Nanobody edits at the surface of a Streptomyces VOC family protein

The target is a VOC family protein from an unclassified Streptomyces. The site comprises a strand near the start of its sequence, a helix near the end, and neighbouring loops. All structures and binding changes described here are computed predictions, not measurements.

Target sequence: MTILKTYARLWTDDLDRALPLLEQLTGEQPHLRLAFHTVGLAAIGDFLVIAGPAEERAKYSHASATVVVEDLDALQAALVSAEATITTPVTDGPTGRFLYARHADGAGVEYVEWNPELVRRLIRA

Starting nanobody (VHH) sequence: QVQLVESGGGSVQAGGSLRLSCVASGDTRIIFELGWFRQAPGKEREGVAALNPINGKKYYADSVKGRFTVSLDNAKNTVYLQMNSLKPEDTALYYCAASNAINDDLLDVKNYNYWGQGTQVTVSA

Backbone model:
Amino acid sequence: MTILKTYARLWTDDLDRALPLLEQLTGEQPHLRLAFHTVGLAAIGDFLVIAGPAEERAKYSHASATVVVEDLDALQAALVSAEATITTPVTDGPTGRFLYARHADGAGVEYVEWNPELVRRLIRA
Amino acid sequence: QVQLVESGGGSVQAGGSLRLSCVASGDTRIIFELGWFRQAPGKEREGVAALNPINGKKYYADSVKGRFTVSLDNAKNTVYLQMNSLKPEDTALYYCAASNAINDDLLDVKNYNYWGQGTQVTVSA
């Protein structure tokens, strides 16, 4: 259940307005962009920017981080053993499988297992 | 930055075949969609065939299903369009395109960030 990457989530109404500062601060360009339902997402440095109308992006505000792991099933077992609540069960998404959990202390986190090709390109390149 | 160079266009009689090639260079790790588009004189650019290099899924316009095949050679960073049973209506300037985002419609012109210069295909009756 190795953690491969951790993203701090940021919320905005407009990716094009948010990205220039992050490009300047990180010295990087976004390495992953995607449309997901009613929001746009961009990963840059250690940030995951979630963009859309306030009511649409609010659906994702319950989690403060997105954590990429090697083995989502092993991670889920560890979370349950640590008395976390699985608030969204394992679901297929555009980058792989994901779940949402609330840790026993109240923290909300998205955990995702990327397709192996994304791991090769973006983590182990 | 990604550069795309098409080749393989030409003139052929109806019923014939052509194979288009598109070589991608630059930072190909950020390419999440590859597609072929075409534009006939006086018409808007339209999606023909596309693929997602992460999961290998392929998409075709209804007008070309069963006649055209898109494929990718990862070792050569080359996407191909095999065009069989060509019709005069297939006459157009054909473009290779790439996207740095994962989108829900791979045949939508608006989702593509990088474009080649185009290669002409002419199909005579």

In the starting complex, the binder's CDR3 lies along target strand residues Arg33 to Ala35. CDR1 and CDR2 meet the target helix around Leu118 and Arg121, and CDR1 also reaches target Leu32. Each trial modifies the best design so far, called the template, and is compared with it.

Trial 1. As far as binding the target goes, Ala101Thr in CDR3 is predicted to be beneficial. Alanine rests against target Arg33, and threonine keeps that contact while extending to Leu34. Its slightly larger, branched side chain probably covers the strand more fully. The edit enters the template.

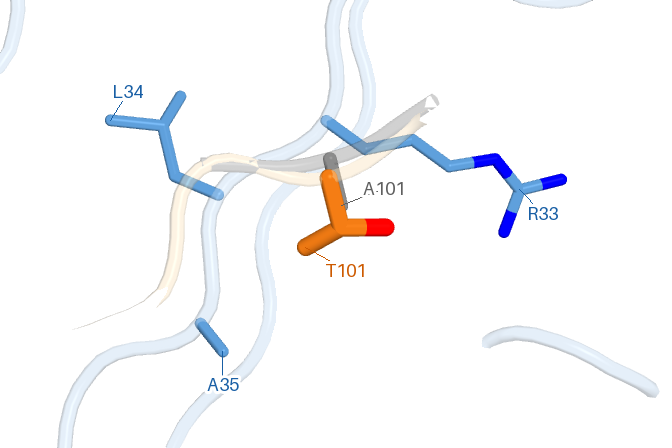
Ala101Thr beside target Arg33, Leu34 and Ala35, with the old side chain in gray, the new one in orange and target residues in blue. The close-ups each come from a single predicted structure, whose polar contacts are dashed; the text counts only contacts that most of the models share.

Trial 2. With Thr101Leu swapped in, the binder ends up far weaker in the prediction. Threonine lies against target Arg33 and Leu34, whereas the leucine variant cannot be placed reliably on the target. The space beside the strand may suit a small side chain but not leucine's bulk. Thr101 stays.

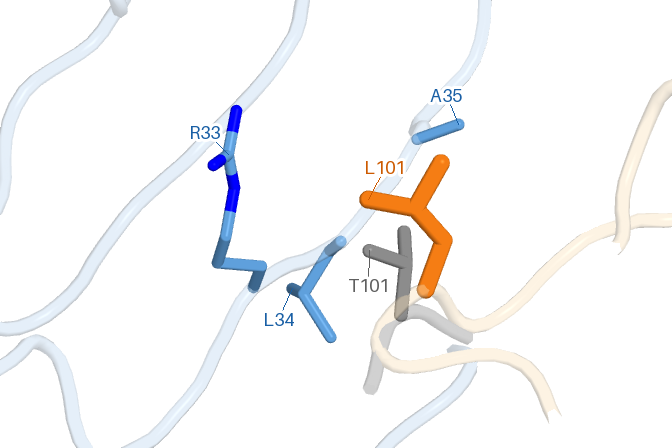
Thr101Leu beside target Arg33, Leu34 and Ala35.

Trial 3. One would expect the Ile31Leu variant to bind about as tightly as the template. Either residue at this CDR1 position forms a backbone hydrogen bond to target Arg121. A main-chain contact plausibly tolerates an exchange between similar side chains. The template keeps Ile31.

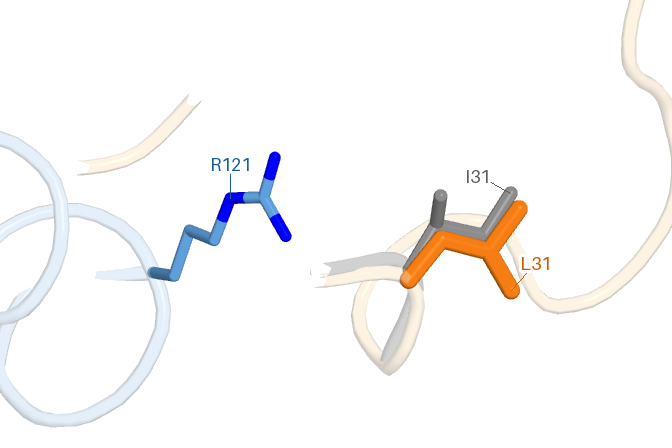
Ile31Leu with target Arg121.

Trial 4. For target binding, Arg29Glu in CDR1 is computed to be highly detrimental. Binder Arg29 makes a backbone hydrogen bond to target Arg121, and the variant has no dependable binding mode. A backbone bond alone does not explain this sensitivity, although reversing the charge might disturb the loop. The edit is dropped.

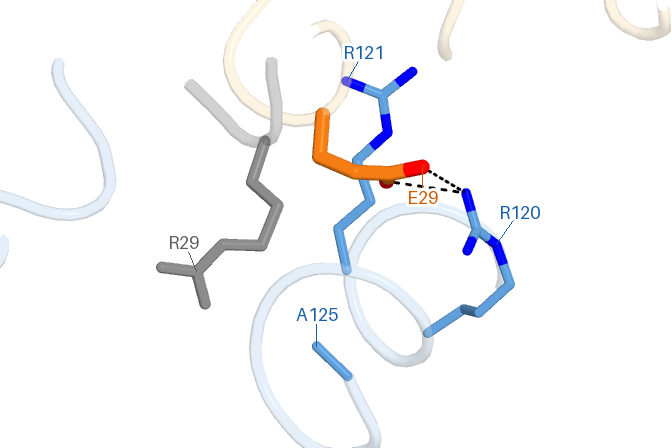
Arg29Glu with target Arg120, Arg121 and Ala125.

Trial 5. Swapping in Phe32Leu yields a much weaker predicted binder. In CDR1, Phe32 touches both Leu32 on the target strand and Leu118 on the helix. With leucine, the binder's placement becomes uncertain. Hydrophobicity alone therefore seems insufficient, and the ring's size or flat shape may matter. Phe32 is retained.

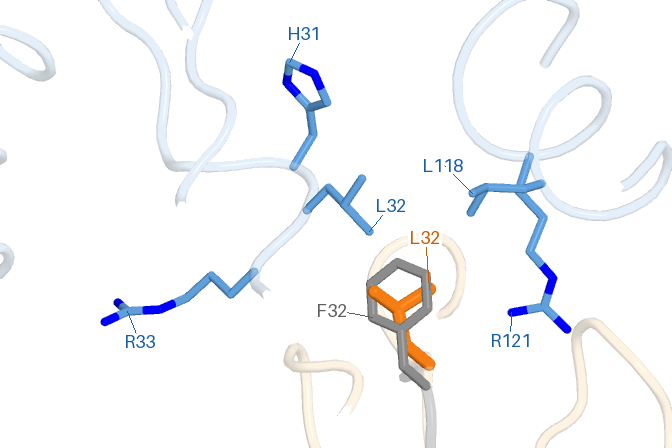
Phe32Leu among target His31, Leu32, Arg33, Leu118 and Arg121.

Trial 6. The Ile54Asp + Ile102Gln variant is expected to bind far more weakly than the template. Ile54 in CDR2 sits against target Asn115, Glu117, Leu118 and Arg121. Ile102 in CDR3 pairs its backbone with those of target Arg33 and Ala35 and contacts Leu34. No well-defined complex emerges for the variant. Aspartate could repel Glu117, and glutamine could weaken nonpolar packing, but their effects cannot be separated. Neither edit is kept.

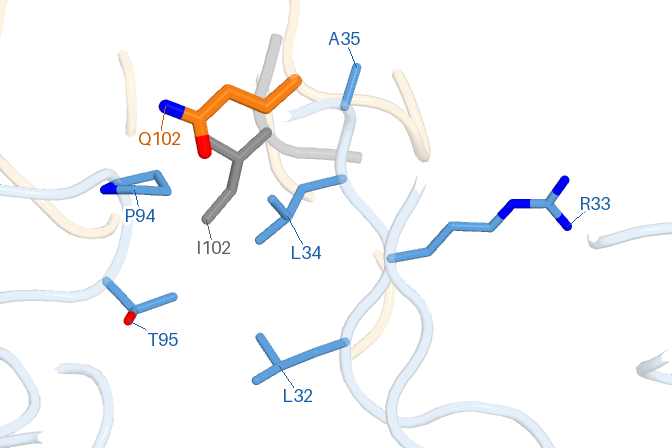
Ile102Gln with target Leu32 to Ala35, Pro94 and Thr95.

Trial 7. In terms of modelled binding, Phe32Lys is strongly detrimental. The ring that meets target Leu32 and Leu118 gives way to a flexible, charged chain, and the binder finds no convincing position. These leucines presumably offer little to compensate for burying a charge. The template is unchanged.

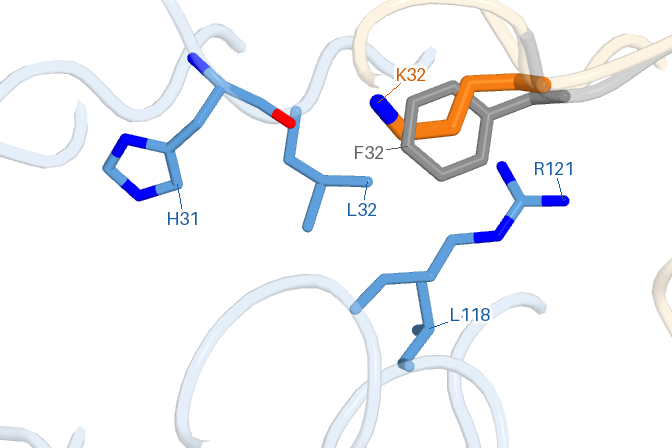
Phe32Lys, overlaid on the template's pose, with target His31, Leu32, Leu118 and Arg121.

Trial 8. Introducing Phe32Glu + Asp104Trp leaves a binder predicted to be far weaker. In the template, Phe32 lies on the target leucines, while Asp104 in CDR3 only grazes target Ala35 and His37. The variant's contacts cannot be assigned with confidence. Given the earlier edits at position 32, losing the ring could suffice, so the effect of tryptophan remains unknown. Both edits are discarded.

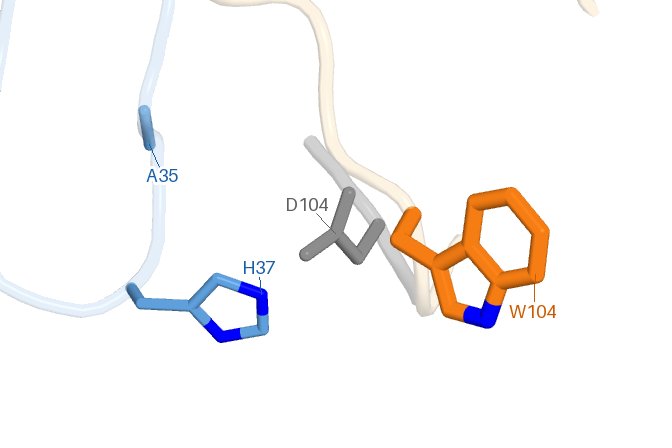
Asp104Trp, overlaid on the template's pose, with target Ala35 and His37.

Trial 9. One would expect the Ile102Met + Asn103His variant to bind more tightly than the template. In CDR3, Met102 preserves the backbone hydrogen bonds with target Arg33 and Ala35 and the contact with Leu34, and also reaches target Pro94 and Thr95. His103 settles against target Ala35, which asparagine only brushes, and binder Thr101 gains contact with Ala35 too. The longer methionine may bridge strand and loop, although neither edit is tested alone. Both are carried forward.

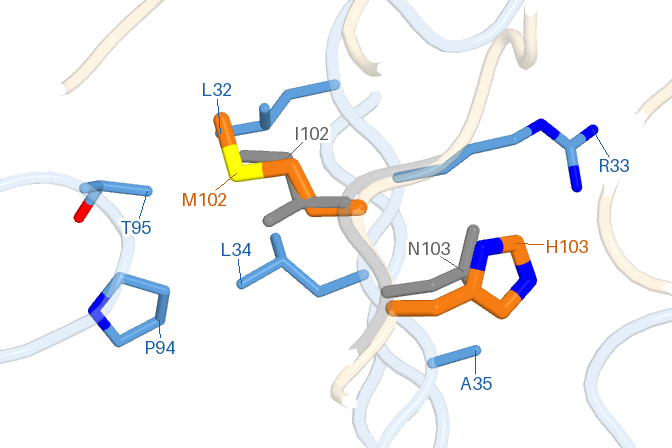
Ile102Met + Asn103His with target Leu32 to Ala35, Pro94 and Thr95.

Trial 10. As far as predicted binding goes, Pro53Thr + Lys110Gly is beneficial. Pro53 in CDR2 makes marginal contact with target Glu117 and Arg121, whereas Thr53 engages Arg121 through backbone and additional hydrogen bonding. Position 110 in CDR3 has no persistent target contact before or after. Meanwhile, binder Phe32 loses its packing against target Leu118, as does binder His103 against Ala35. The new hydrogen bonds are a plausible source of the gain, but an indirect contribution from glycine cannot be excluded. Both edits join the template.

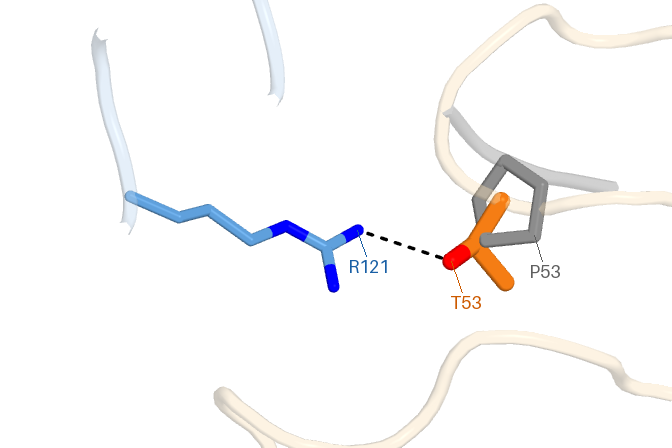
Pro53Thr with target Arg121.

Trial 11. With Ile54Met swapped in, the modelled binder ends up much weaker. Of isoleucine's contacts with target Asn115, Glu117, Leu118 and Arg121, methionine retains only Leu118. Binder Phe32 regains Leu118, evidently without making up the loss. A compact, branched side chain may fit this surface better than a long, flexible one. Ile54 stays.

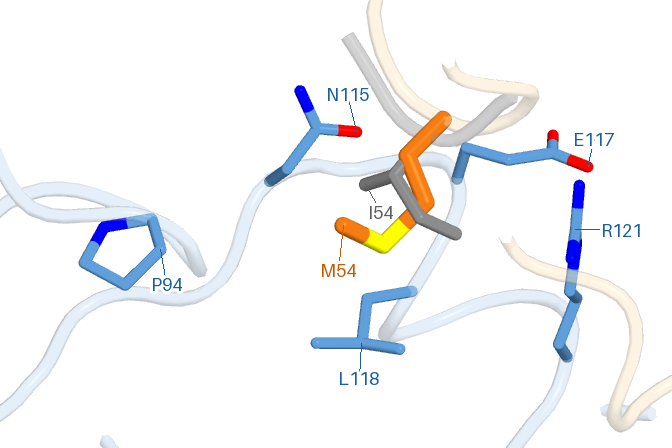
Ile54Met with target Pro94, Asn115, Glu117, Leu118 and Arg121.

Trial 12. The Ile54Thr variant is expected to bind about as tightly as the template. Threonine gives up packing against target Leu118 and Arg121, but keeps Glu117 and hydrogen-bonds to Asn115. Binder Phe32 recovers target Leu118, and binder Asn55 gains a hydrogen bond to the backbone of target Pro94. Threonine shares isoleucine's beta-branched shape, and the new contacts appear to offset the lost ones. The template retains Ile54.

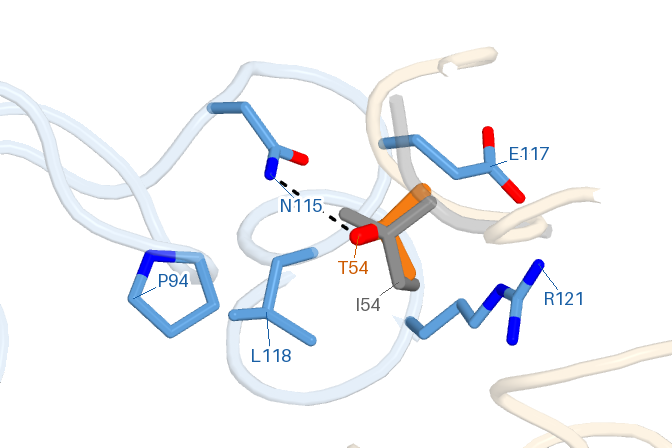
Ile54Thr with target Pro94, Asn115, Glu117, Leu118 and Arg121.

Trial 13. For binding the target, Arg29Tyr + Asn100Phe is predicted to be highly detrimental. In the template, Arg29 has its backbone bond to target Arg121, and Asn100 in CDR3 scarcely meets target Arg33. The variant gives no trustworthy arrangement of the complex. Either aromatic ring might distort its loop, and neither edit is adopted.

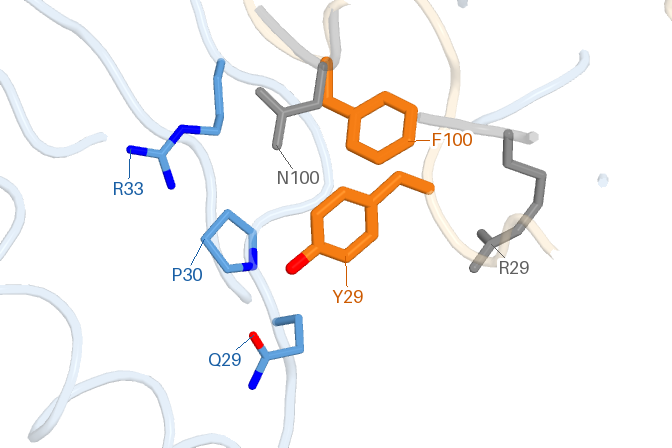
Arg29Tyr + Asn100Phe, overlaid on the template's pose, with target Gln29, Pro30 and Arg33.

Trial 14. Swapping in Arg29Phe gives a weaker predicted binder. The backbone hydrogen bond to target Arg121 persists, so the contacts do not explain the decline. Together with Arg29Glu, this suggests that the arginine side chain contributes indirectly. Arg29 is kept.

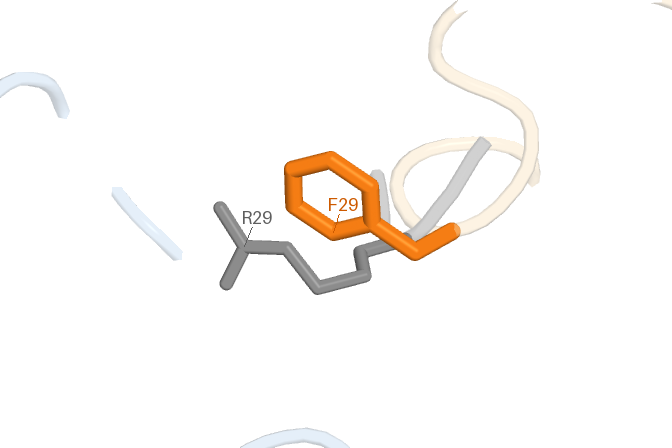
Arg29Phe, with no target residue close enough to be drawn.

Trial 15. One would expect the Thr53Glu variant to bind far more weakly than the template. A salt bridge with target Arg121 replaces threonine's hydrogen bonds to that residue, and binder His103 regains contact with target Ala35. Charge pairing apparently cannot substitute for the close hydrogen-bond geometry that threonine allows. Thr53 stays.

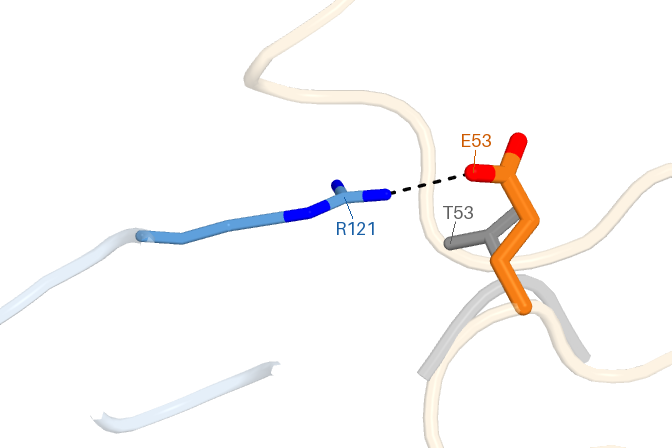
Thr53Glu with target Arg121.

The best design is that of trial 10, which carries Pro53Thr + Ala101Thr + Ile102Met + Asn103His + Lys110Gly. It is predicted to bind far better than the starting nanobody, with moderate confidence in the modelled interface.

Final sequence: QVQLVESGGGSVQAGGSLRLSCVASGDTRIIFELGWFRQAPGKEREGVAALNTINGKKYYADSVKGRFTVSLDNAKNTVYLQMNSLKPEDTALYYCAASNTMHDDLLDVGNYNYWGQGTQVTVSA

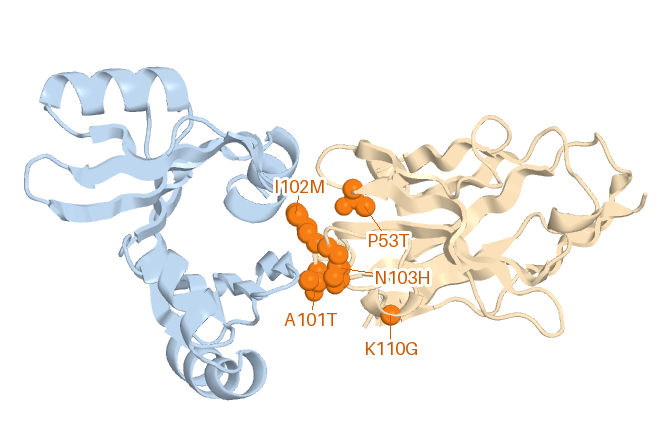
The whole final complex, with the target in pale blue, the binder in pale orange and side chains that differ from the start as orange spheres.

Along the target strand, the predictions favor a small threonine at binder position 101 and backbone pairing from position 102, where methionine also reaches target Pro94 and Thr95. They favor an aromatic Phe32 on the binder against target Leu32. At the helix, they favor backbone hydrogen bonds to target Arg121 from binder positions 29, 31 and 53, with arginine at 29, isoleucine or leucine at 31 and threonine at 53, alongside a beta-branched isoleucine or threonine at 54. The gains with Met102 and Thr53 each come with a partner edit. The predictions argue against leucine at binder position 101, leucine or a charge at 32, methionine at 54, glutamate or phenylalanine at 29, and glutamate at 53, even though it forms a salt bridge.